# Fitting a minibinder to a lysine-rich face of arsenate reductase

This site on arsenate reductase (glutaredoxin) from Bacteroidota posed a problem of mixed chemistry. A valine and an isoleucine lay among lysines and other polar residues, so a binder had to cover a nonpolar patch without stranding the charges around it. All structures and binding outcomes here were computed, not measured.

Target sequence: MAVKLYHNTRCSKSRDVCTILEKKKVKTEVIEYLKTPLTQKELKDLLKMLNMKASELVRKGEPLFKEKYQGKKLTEVQWIKALIENPILIERPIIVKDDKAIIGRPPEKVIEFLKK

Starting binder, 71 residues: SKEEIENKMAEKLFDFLVKQAFKLMKSEAAAEELKKMLLDHLLFIYGAESTEEKMEIVRQMIELFIDAVNQ

Each candidate carried one or more substitutions in the current lead, the best binder up to that point, and was compared with it.

## Helix 3 and the target loop

When the binder underwent the substitution of aspartate 67 to glutamate, its complex was predicted to form less readily. Asp67, on helix 3, had made a salt bridge with target Lys73. The longer glutamate kept that bridge and also lay against the lysine, so the contacts did not explain the loss.

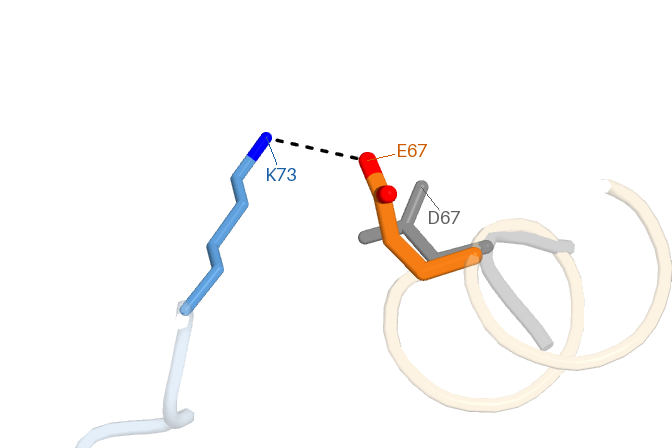
Aspartate 67 to glutamate beside target Lys73, with the old side chain gray, the new one orange and the target blue. These views use one predicted model apiece and draw its polar contacts as dashes; some don't hold up in repeat predictions, and the text doesn't count them.

Glutamine 60 to glutamate was expected to leave binding about as it was. Both side chains rested against target Thr75 and Glu76 and hydrogen-bonded to the backbone of Glu76 and Val77, plausibly because each offers an acceptor oxygen. Elsewhere, binder Leu64 gained contact with target Thr75, while binder Glu49 approached the like charge of target Asp45. Gln60 stayed.

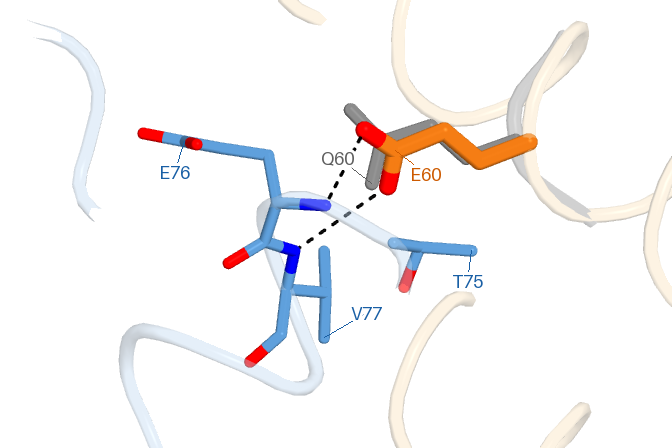
Glutamine 60 to glutamate, with target Thr75, Glu76 and Val77.

## Helix 2 and the adjoining loop

With glycine 47 to glutamate in place, the target was predicted to be engaged better than by the current lead. The glycine on helix 2 had only grazed target Lys44, whereas glutamate reached target Gln40 with a hydrogen bond. That bond, and a negative charge near lysines, probably helped. Glu47 was carried forward.

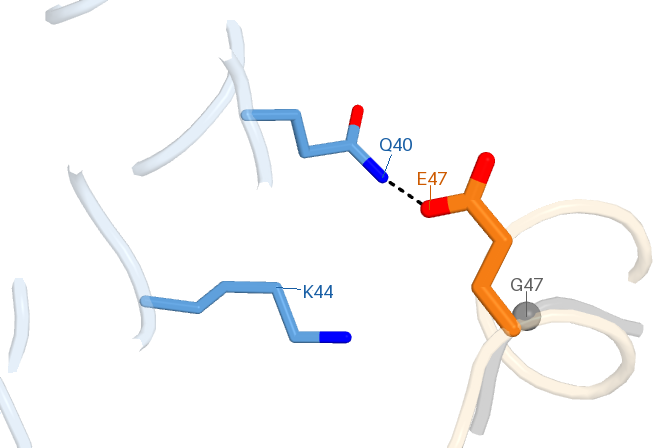
Glycine 47 to glutamate, with target Gln40 and Lys44.

Phenylalanine 44 to glutamate with glutamate 49 to tyrosine rendered the binder far less potent in predicted binding. Phe44 had covered target Gln40, Val77, Ile80 and Lys81, while Glu49, in the loop, had paired with target Lys41 and Lys48. No reliable bound arrangement emerged. Either a charge on the nonpolar patch or the missing salt bridges could have been responsible.

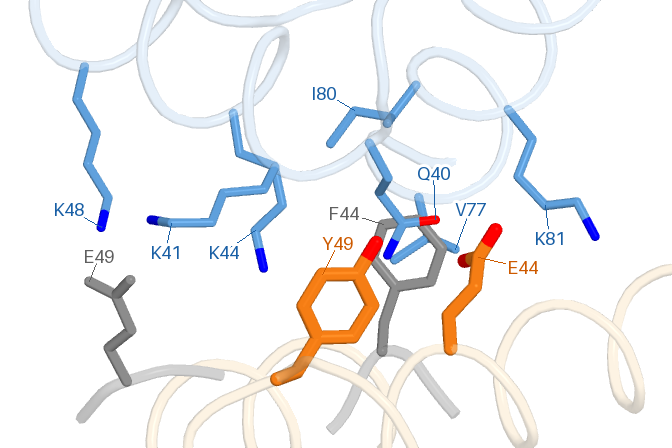
Phenylalanine 44 to glutamate and glutamate 49 to tyrosine, overlaid on the earlier pose near target Lys41, Lys48, Val77 and Ile80.

When glutamate 47 was changed to histidine, the complex was expected to form less readily. Histidine merely brushed target Gln40 and Lys44, giving up both the hydrogen bond and the negative charge, which supported the idea that these mattered.

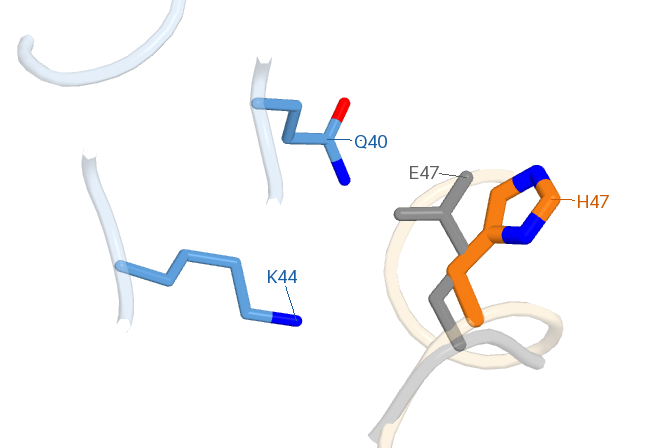
Glutamate 47 to histidine, with target Gln40 and Lys44.

## The polar rim

Methionine 37 to serine, glutamine 60 to arginine and glutamate 63 to aspartate were together expected to weaken binding greatly, and the binder could not be placed with confidence. Met37 had skimmed target Gln78, Gln60 had bonded to the target backbone, and Glu63 had paired with target Lys73. Arginine's side chain cannot accept hydrogen bonds as glutamine's does, making it a suspect, though it was never tested alone.

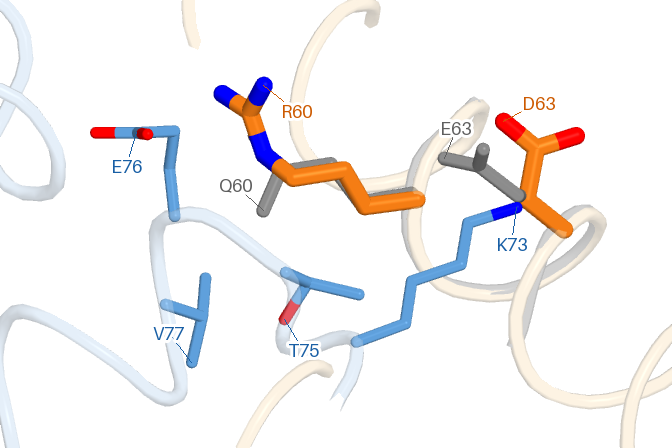
Glutamine 60 to arginine and glutamate 63 to aspartate, overlaid on the earlier pose near target Lys73, Thr75, Glu76 and Val77.

With alanine 48 to leucine, glutamate 63 to alanine and leucine 64 to arginine in place, modelled engagement was far worse. Ala48 had lacked a steady partner, and Leu64 had lightly touched target Thr75 and Gln78. The docking became uncertain, perhaps because the set removed an acidic partner of target Lys73 while adding positive charge nearby.

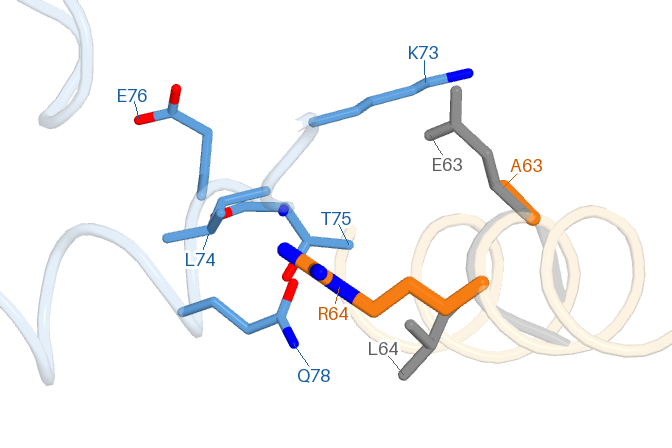
Leucine 64 to arginine and glutamate 63 to alanine, overlaid on the earlier pose near target Lys73, Thr75 and Gln78.

Glutamate 47 to serine, alanine 48 to glutamine and leucine 64 to threonine made for a much less potent binder in the prediction, with no dependable placement. Glu47's bond to target Gln40 was the only firm contact at stake. Since the starting binder had docked without it, the contacts did not explain so large a drop.

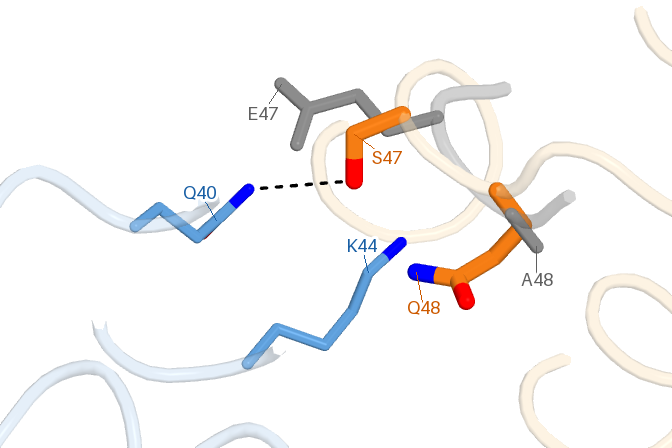
Glutamate 47 to serine and alanine 48 to glutamine, with target Gln40 and Lys44.

## The nonpolar patch and its neighbours

When the binder took on phenylalanine 44 to alanine and glutamate 49 to tyrosine, the complex was predicted to form far less readily, and its geometry was unresolved. A methyl group could hardly replace the ring over target Val77 and Ile80. However, Tyr49 again removed the charge that paired with target Lys41 and Lys48, so the two effects could not be separated.

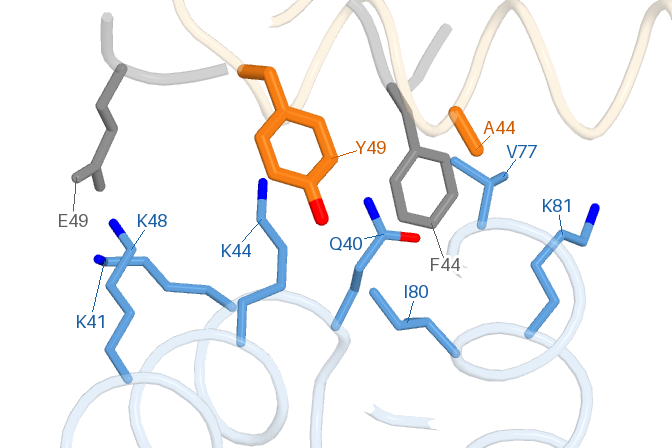
Phenylalanine 44 to alanine and glutamate 49 to tyrosine, overlaid on the earlier pose near target Lys41, Lys48, Val77 and Ile80.

Aspartate 40 to lysine was expected to weaken binding severely. Asp40, on helix 2, had lain against target Lys81 and formed a salt bridge with it. This substitution alone left no convincing complex, most likely because it turned attraction into repulsion.

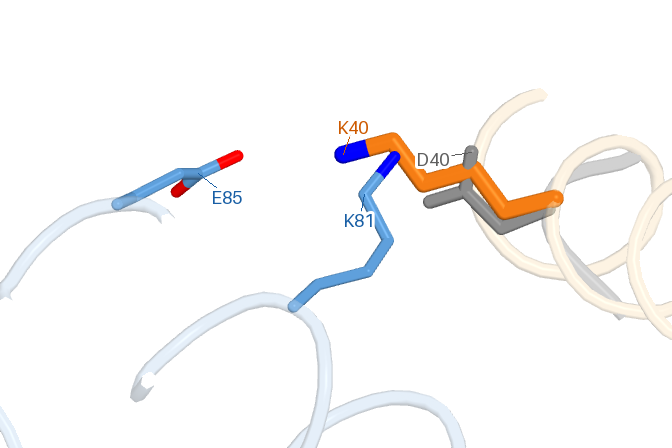
Aspartate 40 to lysine, overlaid on the earlier pose near target Lys81 and Glu85.

With methionine 37 to leucine and leucine 64 to phenylalanine in place, predicted engagement was far poorer. Leu37 still only skimmed target Gln78, while Phe64 settled against target Thr75 and Gln78. Meanwhile, binder Phe44 lost contact with target Lys81, and target Val77 lost both its packing with binder Ile57 and its backbone bond to binder Gln60. Added bulk at the edge may have levered the centre apart.

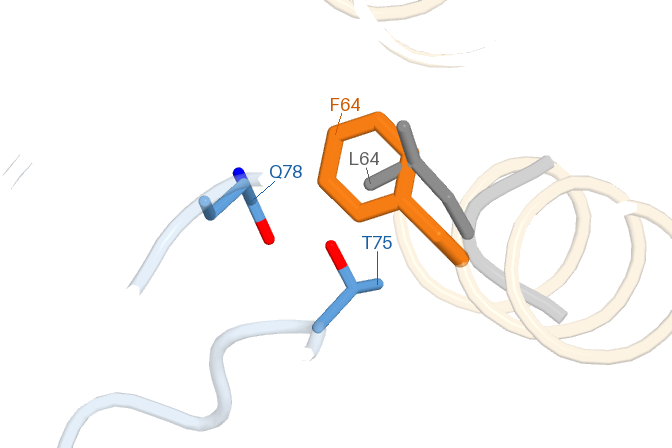
Leucine 64 to phenylalanine, with target Thr75 and Gln78.

Phenylalanine 44 to arginine, glutamate 53 to alanine and isoleucine 57 to threonine sharply reduced the computed binding potency, leaving no trustworthy docking. Phe44 and Ile57 had both covered target Val77, and Glu53 had paired with target Lys44. The combination probably sacrificed nonpolar burial and charge pairing together. The current lead still differed from the start only by Glu47.

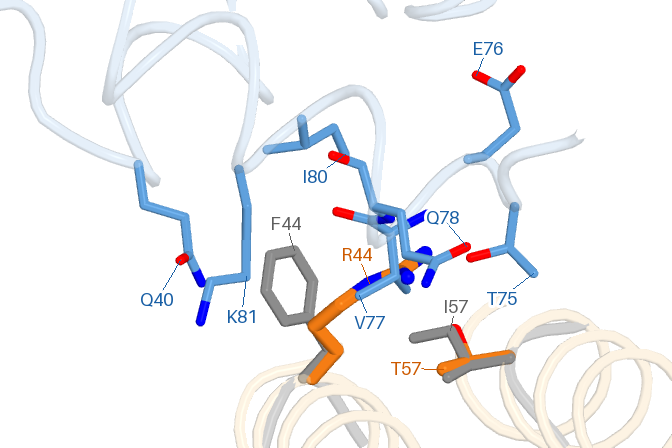
Phenylalanine 44 to arginine and isoleucine 57 to threonine, overlaid on the earlier pose near target Gln40, Val77, Ile80 and Lys81.

## Outside the contact surface

When the binder underwent glutamate 3 to serine and glutamate 56 to aspartate, its complex was predicted to form more readily. Neither position, on helices 1 and 3 respectively, touched the target consistently before or after, so the contacts offered no explanation. Both substitutions joined the current lead.

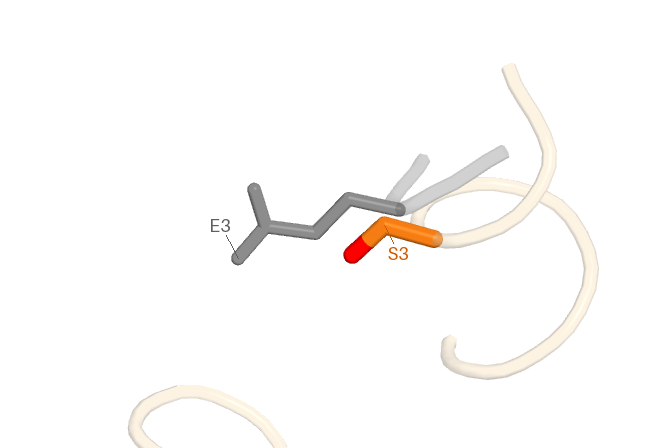
Glutamate 3 to serine, with no target residue close enough to draw.

## Across helices 2 and 3

Methionine 37 to glutamine, leucine 64 to alanine and aspartate 67 to glutamate were together expected to improve binding. Gln37 turned a glancing contact with target Gln78 into a hydrogen bond. Ala64 stayed in light contact with target Thr75 and Gln78, and Glu67 lay against target Lys73 without the former salt bridge.

The surrounding contacts shifted too. Binder Phe44 gained contact with target Lys44, and binder Glu47 exchanged its bond to target Gln40 for a salt bridge with that lysine. Binder His41 lost its packing against target Thr75, and binder Glu49 its bridge to target Lys48. Gln37's bond may have helped, but no substitution could be credited individually, and Glu67 alone had earlier been unfavourable. All three were kept.

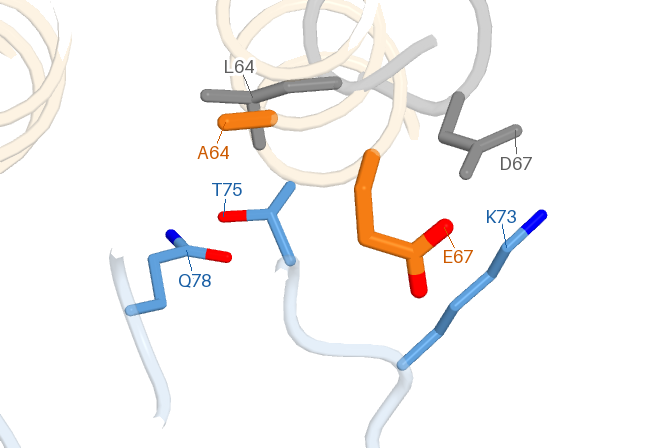
Aspartate 67 to glutamate and leucine 64 to alanine, with target Lys73, Thr75 and Gln78.

With phenylalanine 44 to histidine and glutamate 47 to leucine in place, the target was predicted to be engaged far less well, in no clear orientation. Histidine offered a smaller, more polar ring to target Val77 and Ile80, and leucine could not keep the salt bridge with target Lys44. Either could have contributed.

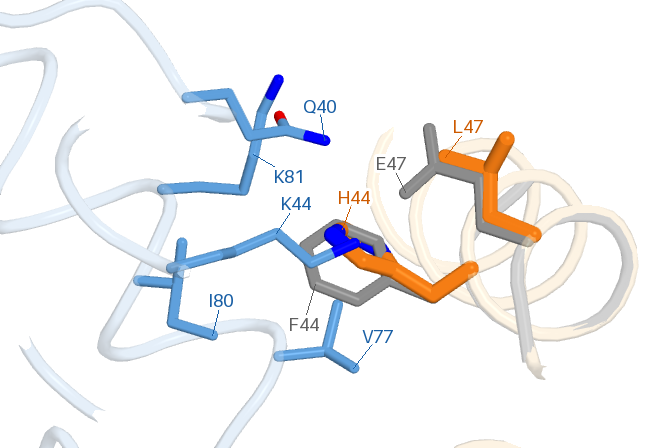
Phenylalanine 44 to histidine and glutamate 47 to leucine, overlaid on the earlier pose near target Lys44, Val77 and Ile80.

Glutamine 60 to asparagine, glutamate 63 to threonine and glutamate 67 to arginine left the binder far less potent in modelled binding, without a credible bound position. Glu63 had by then only grazed target Thr75. The shorter Asn60 may have fallen short of the target backbone, and Arg67 may have been repelled by target Lys73. None was kept.

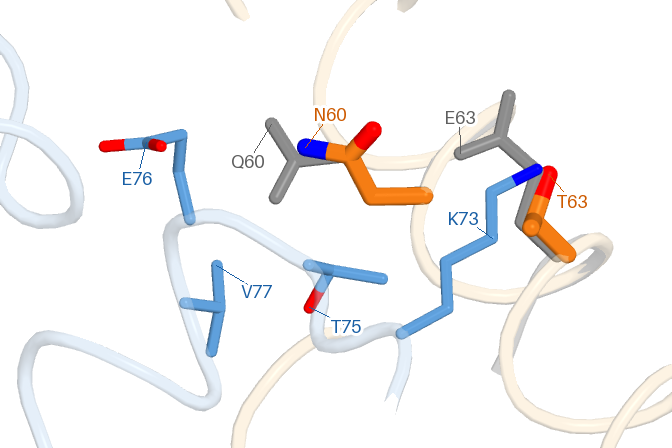
Glutamine 60 to asparagine and glutamate 63 to threonine, overlaid on the earlier pose near target Lys73, Thr75, Glu76 and Val77.

## The whole interface

The best design carried Ser3, Gln37, Glu47, Asp56, Ala64 and Glu67. It was predicted to bind far better than the start, through a confidently modelled interface.

Final sequence: SKSEIENKMAEKLFDFLVKQAFKLMKSEAAAEELKKQLLDHLLFIYEAESTEEKMDIVRQMIEAFIEAVNQ

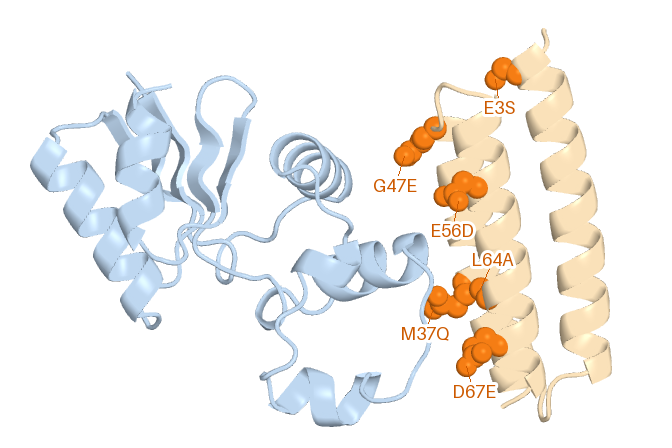
The final complex, with the target pale blue, the binder pale orange and side chains that differ from the start as orange spheres.

The predictions favoured a large nonpolar side chain, binder Phe44, over target Val77 and Ile80, although it was never replaced alone. Around it they favoured hydrogen bonds from binder Gln37 to target Gln78, from binder His41 (never varied) to target Thr75, and from glutamine or glutamate at position 60 to the backbone of target Glu76 and Val77. The clearest single-substitution evidence supported acids at binder positions 40 and 47, which ended up facing target Lys81 and Lys44.

The predictions disfavoured candidates that brought positive charge toward the target's lysines, made position 44 small or polar, or put bulk at position 64. Overall, they favoured a binder that covered the nonpolar centre and met the rim with acids and hydrogen-bonding side chains long enough to reach it.